# Side chains at the interface of a minibinder and a PC4 domain protein

The target is the transcriptional coactivator p15 (PC4) C-terminal domain-containing protein from Burkholderiaceae.

Target sequence: MIASDLPVLDLQKNARERLRIMHKVFKGKEYIDLRVWYADENGDYQPSRSGVSIRPDQLAEVVRGLTLASRELPQGGN

Starting binder: SNMEEIKNIREIRRMVDEVLERFAKVAEKQVGSNFFRDLIRAFAALIAGLFYLKTRSTDPEEIKEILREALKILKKLE

Modelled complex:
Amino acid sequence: MIASDLPVLDLQKNARERLRIMHKVFKGKEYIDLRVWYADENGDYQPSRSGVSIRPDQLAEVVRGLTLASRELPQGGN
Amino acid sequence: SNMEEIKNIREIRRMVDEVLERFAKVAEKQVGSNFFRDLIRAFAALIAGLFYLKTRSTDPEEIKEILREALKILKKLE
Repeated sequence: MIASDLPVLDLQKNARERLRIMHKVFKGKEYIDLRVWYADENGDYQPSRSGVSIRPDQLAEVVRGLTLASRELPQGGN
Repeated sequence: SNMEEIKNIREIRRMVDEVLERFAKVAEKQVGSNFFRDLIRAFAALIAGLFYLKTRSTDPEEIKEILREALKILKKLE
């Protein structure tokens, strides 16, 4: 189990926002939380409303959707 | 430089495509709690790679490291 307070992914989105993935457990069930975090007035990061919690049984379908959507992203000039 | 950015896009795109392919194979197996933790790390790498391809705002060396680790995980799970 990954330590609950450490993000699995923590990328800088802009000067005051980070994109994080957290491994969460709620009511005994595991979730993936993908969410924008913002710096408050004290410089401490807080979760925003911009995000989604993904159940394990949704993951394959989400990845299939990402596969299709990714075709619009740069290909690197094959 | 522009040339370096093109090389980074190409390399990261190739790694993202490989993660997508291997993730699909691994997701069909689904066994055990360690399996889910490894899937979260691979999913996080996928999001990081896609975020770079969309924005080019993150450090490409950091993104490549994340993707390499995910590919090691996925190959182990196959």

Every structure and every effect on binding described here is predicted by computation rather than measured.

## The target's tail and the strand around its Q12

Round 1 substitutes R to S at position 13, in binder helix 1, and comes out far behind in the prediction. Arginine hydrogen-bonds to the backbone and side chain of target S70 and rests against Q75, whereas serine offers only a hydrogen bond to Q75. Binder R10 also loses target G76, so arginine's reach probably helps hold the target's tail. The starting design remains the parent, the design on which new substitutions are made.

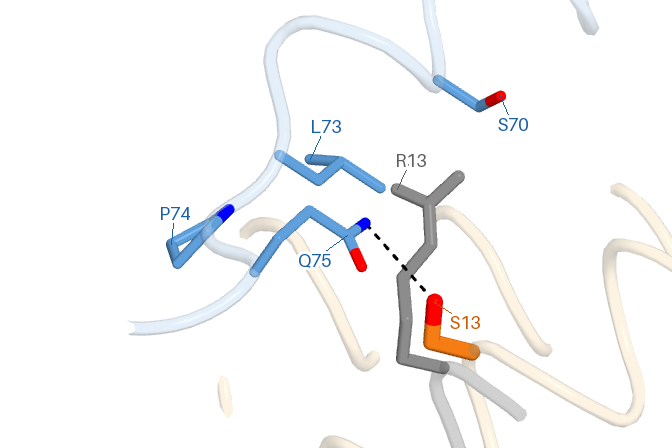
R to S at position 13, with the old side chain gray, the new one orange, and target S70, L73, P74 and Q75 blue. The close-ups each come from a single predicted structure, whose polar contacts are dashed; the discussion ignores those that don't recur across predictions.

Round 2, T to N at position 58 in a binder loop, is predicted to be beneficial. Threonine only grazes target L11. Asparagine lies against L11 and Q12 and hydrogen-bonds to the Q12 backbone, a closer fit that may explain the gain. N58 is carried forward.

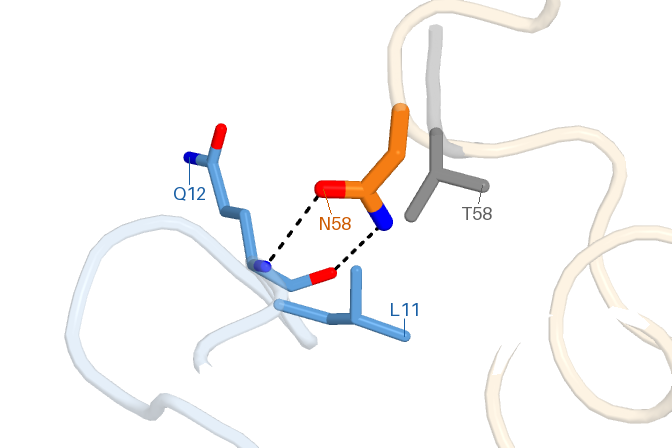
T to N at position 58, beside target L11 and Q12.

Round 3 combines L to S at position 20 in helix 1 with N to F at position 58, and is predicted to be strongly deleterious. Serine keeps contact with target T67 and adds a hydrogen bond, but has much less nonpolar surface. Phenylalanine keeps target L11 and loses Q12. Either substitution could be responsible.

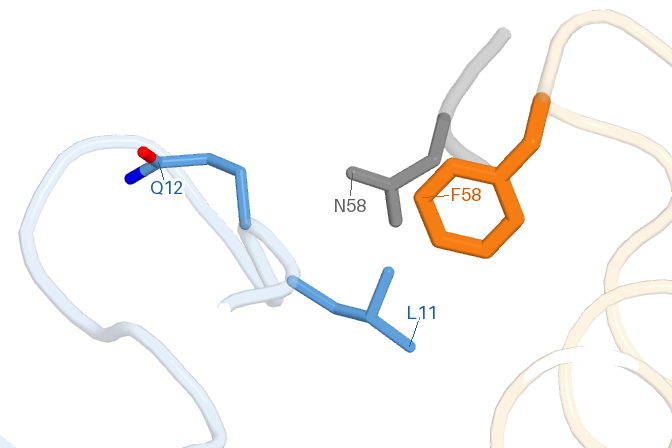
N to F at position 58, beside target L11 and Q12.

## The target's sheet and neighboring helix

In round 4, I to K at position 40 in helix 2 and I to R at position 63 in helix 3 fall far behind in the prediction. Binder I40 sits against target V8, H23 and I32, while binder I63 skims target L11. Charges plausibly suit these largely nonpolar sites poorly, but the variant cannot be placed reliably, so its contacts are unknown.

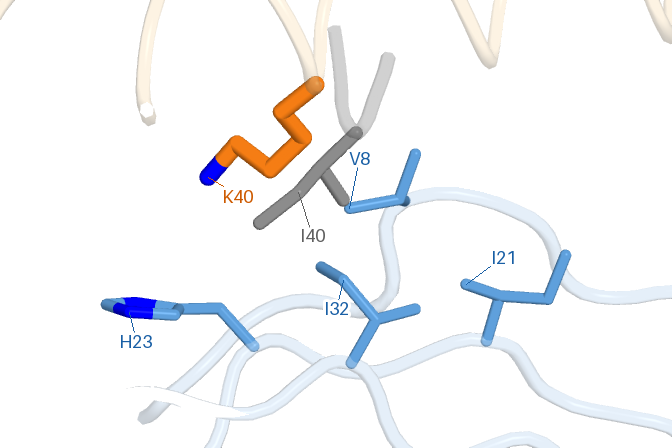
I to K at position 40, with target V8, I21, H23 and I32.

Round 5, F to I at position 36 in helix 2, is predicted to be neutral. The ring spans target E30, Y31, I32 and P56, while isoleucine reaches only P56. The wider coverage seems dispensable, and the parent is unchanged.

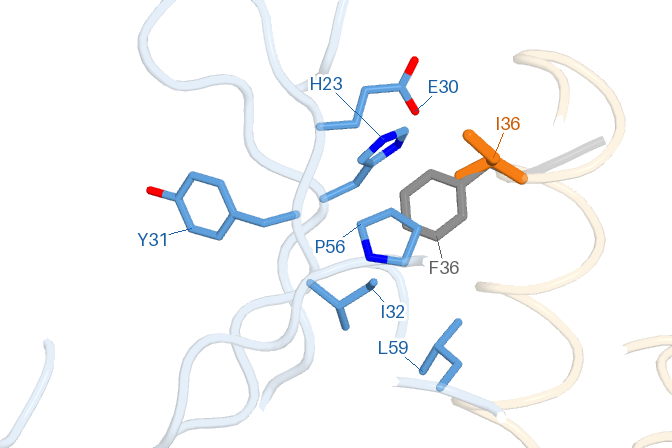
F to I at position 36, near target E30, Y31, I32 and P56.

With N to Y at position 58, round 6 comes out behind in the prediction. Tyrosine retains target L11 and the hydrogen bond to the Q12 backbone, so that bond alone is not enough. The cost may lie in lost packing: against target Q12, between binder F43 and target V63, and between binder F51 and target L19.

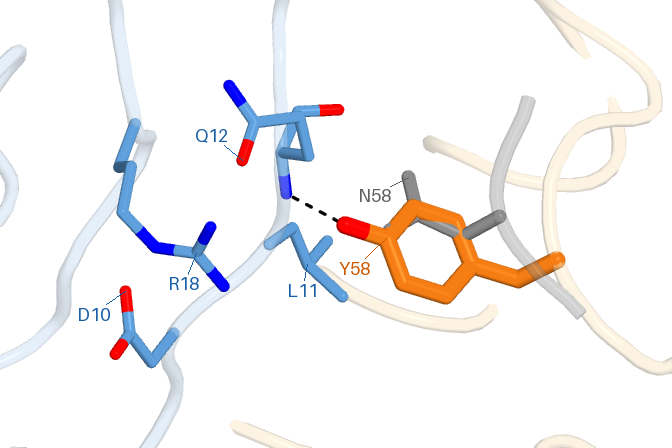
N to Y at position 58, with target D10, L11, Q12 and R18.

Round 7 pairs A to P at position 24 in helix 1 with I to V at position 40, and comes out ahead in the prediction. Alanine has no stable partner, whereas proline's ring meets A60, V63 and R64 on the target helix. Valine keeps target V8 and I32 but gives up H23. Proline usually strains a helix, yet its new packing could be the source of the gain; this round cannot separate the two substitutions. Both enter the parent.

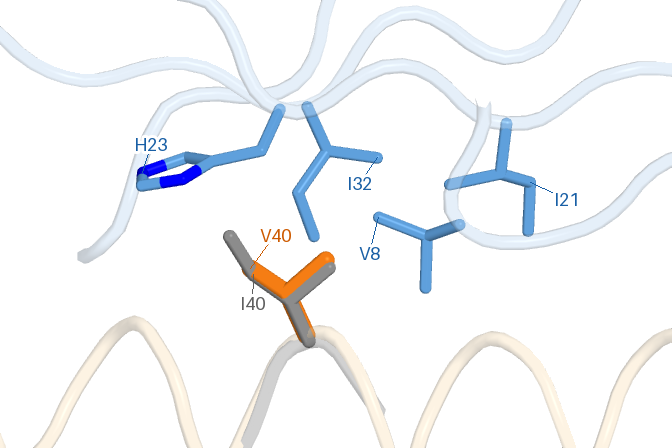
I to V at position 40, with target V8, I21, H23 and I32.

Round 8 makes R to N at position 37 and I to V at position 47, both in helix 2, with a neutral predicted effect. Asparagine hydrogen-bonds to target H23, which arginine only brushes. Valine holds target L9 and I21 but falls short of L34. A gain and a loss may cancel, and neither substitution is kept.

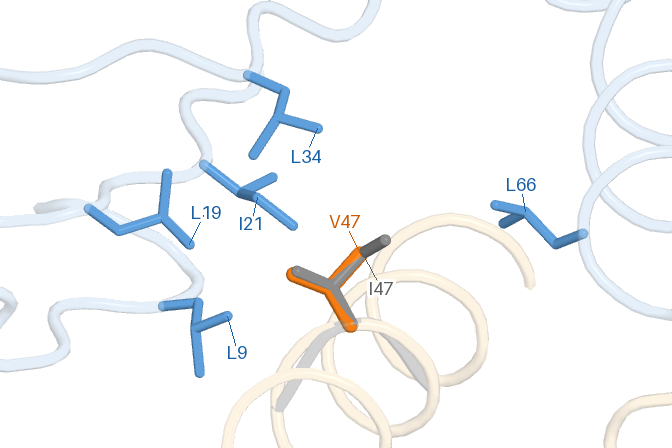
I to V at position 47, near target L9, I21 and L34.

Round 9, P to V at position 24, is predicted to be deleterious. Valine loses target A60 and scarcely reaches V63 and R64. Binder L20 and A27 also lose target L66 and A60, respectively, suggesting that proline helps this stretch of helix 1 sit close to the target.

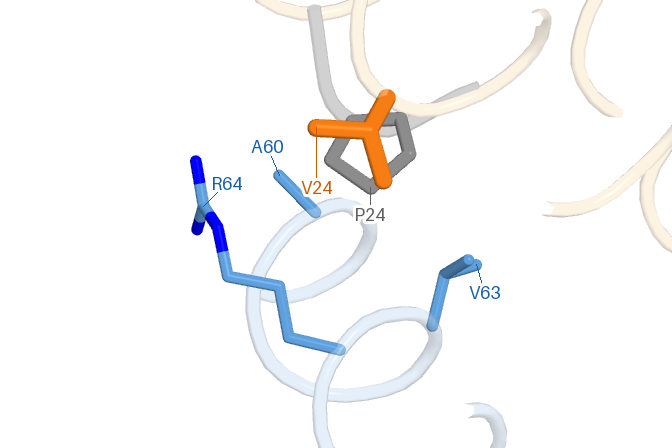
P to V at position 24, facing target A60, V63 and R64.

In round 10, L to N at position 50 in helix 2 lands far behind in the prediction. Leucine bridges target L66 and L73. Asparagine keeps L73 and hydrogen-bonds to target S70, but loses L66, and binder L20 and P24 shed contacts too. The new bond apparently cannot repay the cost of putting an amide between nonpolar side chains.

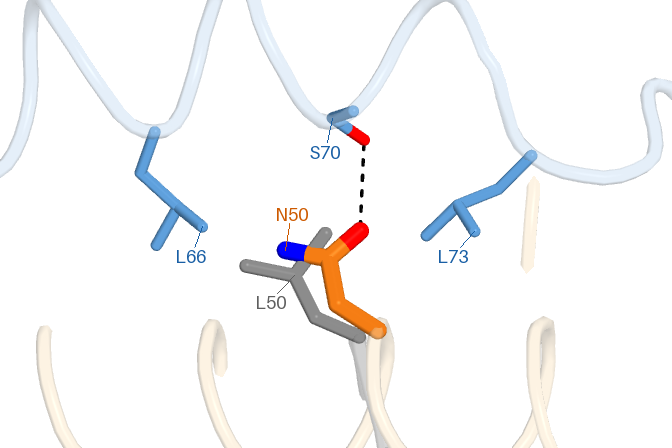
L to N at position 50, with target L66, S70 and L73.

## The rim and the nonpolar center

Round 11 brings I to W at position 9 in helix 1 and N to W at position 58, and draws level in the prediction. Binder W9 adds target Q75 to the contacts with P74 and G76, while binder W58 keeps target L11 without the bond to Q12. A large ring at position 58 is thus tolerated in this combination, but the parent stays.

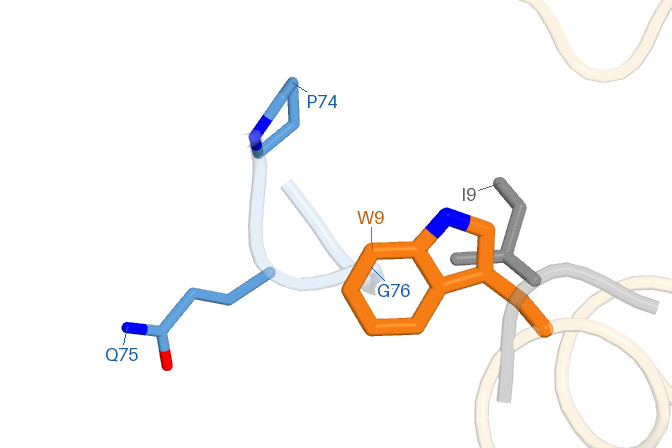
I to W at position 9, along target P74, Q75 and G76.

Round 12, A to Y at position 44 with F to D at position 51, both in helix 2, is predicted to be strongly deleterious. Tyrosine presses on target L9 and I21, which alanine hardly reaches. Aspartate keeps target L11 but loses the ring's contacts with K13 and L19. Crowding at one site and charge at the other are both plausible causes.

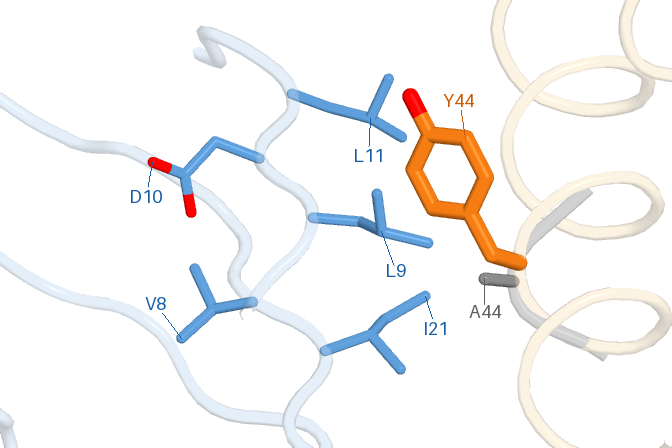
A to Y at position 44, near target V8, L9 and I21.

The prediction is neutral for round 13, I to E at position 6 in helix 1 and S to T at position 33 in helix 2. Before and after, these positions only skim target G76 and E30, respectively, with glutamate also brushing G77. Such marginal sites probably contribute little, and neither substitution is retained.

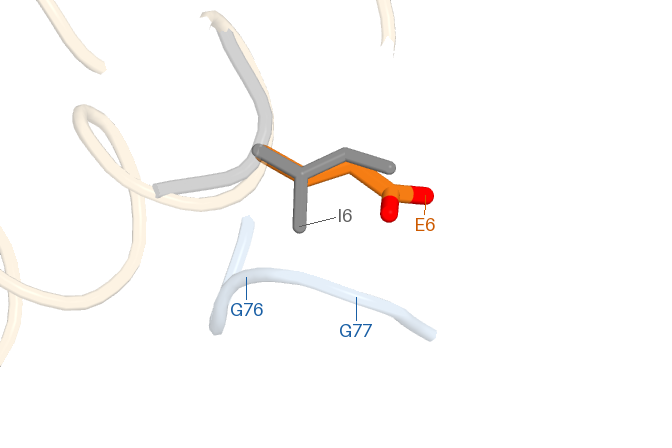
I to E at position 6, near target G76 and G77.

Round 14 joins F to I at position 23 in helix 1 with L to N at position 50, and comes out far behind in the prediction. In the parent, F23 covers target L59 and V63, but the variant yields no dependable arrangement to compare. Since N50 alone is predicted to be very costly, the effect of I23 is unresolved.

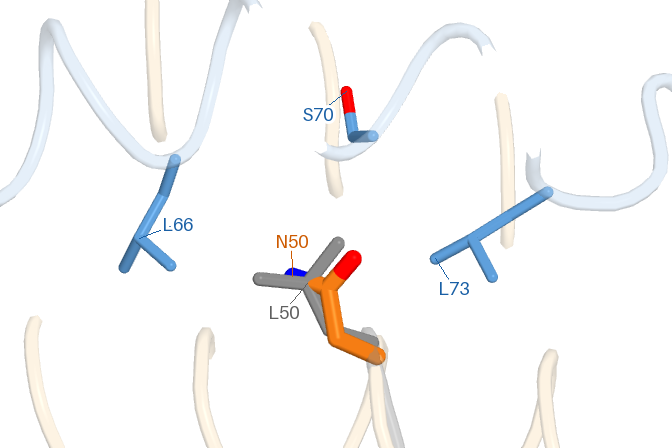
L to N at position 50, with the variant laid onto the parent's pose beside target L66, S70 and L73.

In round 15, A to L at position 44 and N to F at position 58 are predicted to be strongly deleterious together. Leucine engages target V8, L9 and I21, but binder V40 loses target V8, and binder F43 loses target I21 and I54. Binder F58 lacks the bond to target Q12. Bulk at position 44 may displace its neighbors, although it is never tested alone.

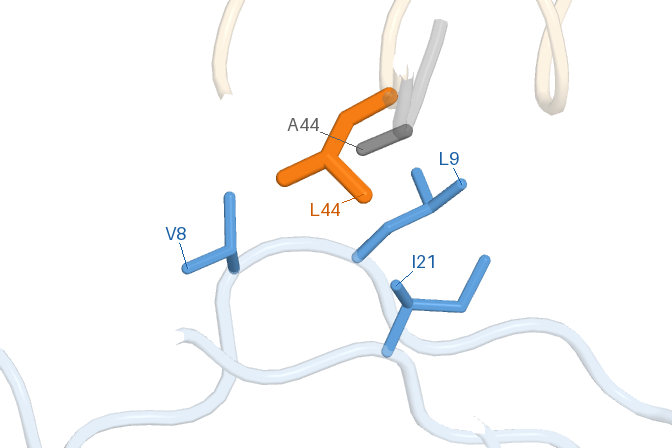
A to L at position 44, with target V8, L9 and I21.

## The sheet around target V8 and L9

Round 16, V to I at position 40 with N to G at position 58, ties with the parent in the prediction and is not kept. Isoleucine regains target H23 as binder F36 loses it, and glycine makes no lasting contact. The bond to target Q12 appears dispensable in this combination.

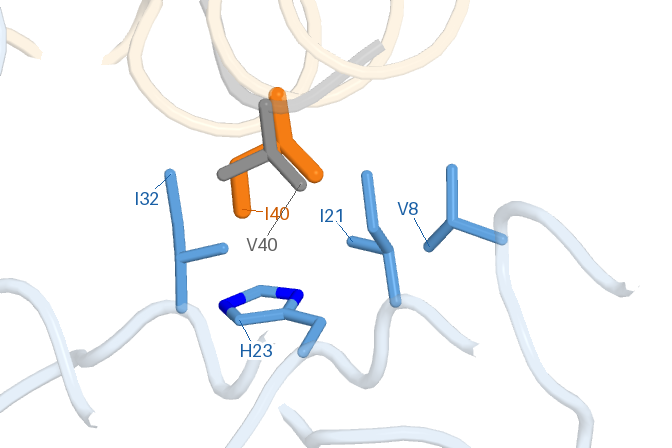
V to I at position 40, with target V8, I21, H23 and I32.

Round 17 tests V to F at position 40, which is predicted to be neutral. The ring leaves target V8 and covers H23, Y31, I32, P56 and L59, while binder F36 loses target H23, Y31 and I32. One ring seems largely to take over from another, and V40 stays.

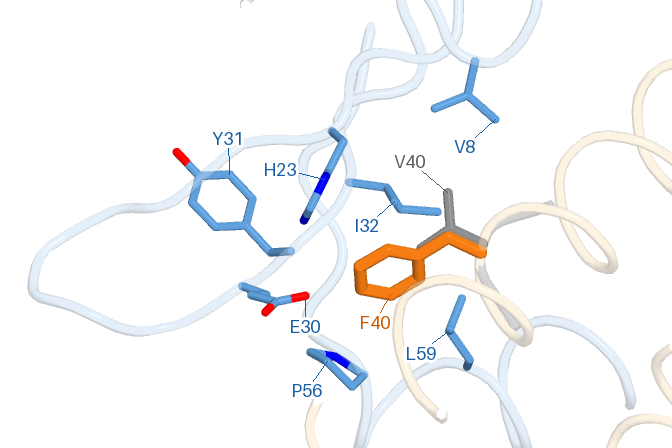
V to F at position 40, among target H23, Y31, I32, P56 and L59.

For round 18, V to M at position 40, the predicted effect is again neutral. Flexible methionine adds target H23 to valine's partners, V8 and I32. The site seems to accept varied nonpolar shapes, and the parent is unchanged.

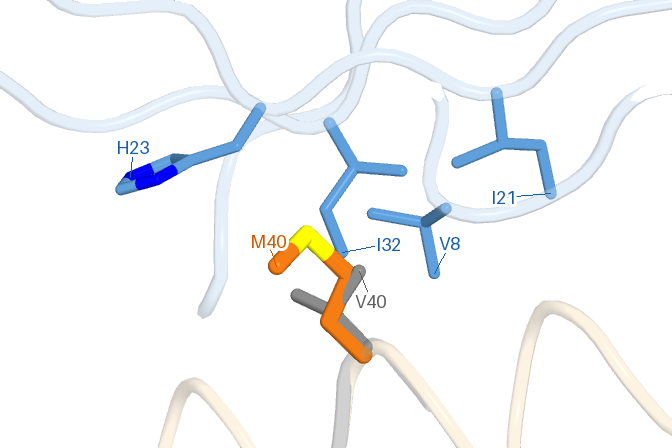
V to M at position 40, with target V8, I21, H23 and I32.

Round 19 combines A to G at position 45 in helix 2 with I to H at position 66 in helix 3, and comes out ahead in the prediction. Position 45 has no persistent target contact either way, but histidine reaches target L9, which isoleucine does not. Binder R13 also gains a hydrogen bond to the target P74 backbone, and binder R37 and L39 meet target H23 and L59. The binder may settle differently, though neither substitution can be credited alone. Both are kept.

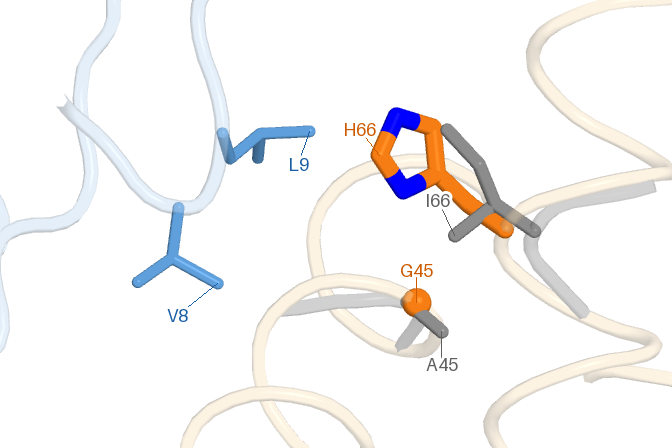
I to H at position 66 and A to G at position 45, with target V8 and L9.

## The whole interface

The round 19 design is the best overall, far ahead of the start in the prediction. It carries P24, V40, G45, N58 and H66.

Final binder: SNMEEIKNIREIRRMVDEVLERFPKVAEKQVGSNFFRDLVRAFAGLIAGLFYLKTRSNDPEEIKEHLREALKILKKLE

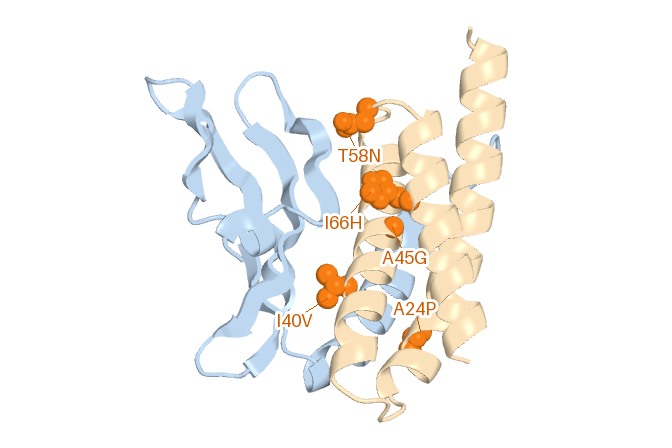
The final complex, with the target pale blue, the binder pale orange, and side chains that differ from the start as orange spheres.

The predictions favor a nonpolar binder face spanning the target's sheet and helix. Binder F43, never varied, lies at its center, flanked by F23, I47, L50 and F51. Of these, L50 has the clearest evidence for its importance. Position 40 accepts valine, methionine, phenylalanine and apparently isoleucine, and position 36 does not need its ring.

Around this face, the predictions favor a long hydrogen-bond donor, arginine, at binder position 13, and proline at 24 against the target helix. Asparagine at 58 is preferred to threonine or tyrosine, though it is replaceable in some combinations. G45 and H66 are favored as a pair.

They argue against shortening binder R13 to serine or trading L50 for a polar residue, even one that makes a hydrogen bond. Less certainly, because the evidence comes from paired substitutions, they disfavor bulk at position 44, serine at 20, phenylalanine at 58, and charge at 40, 51 or 63.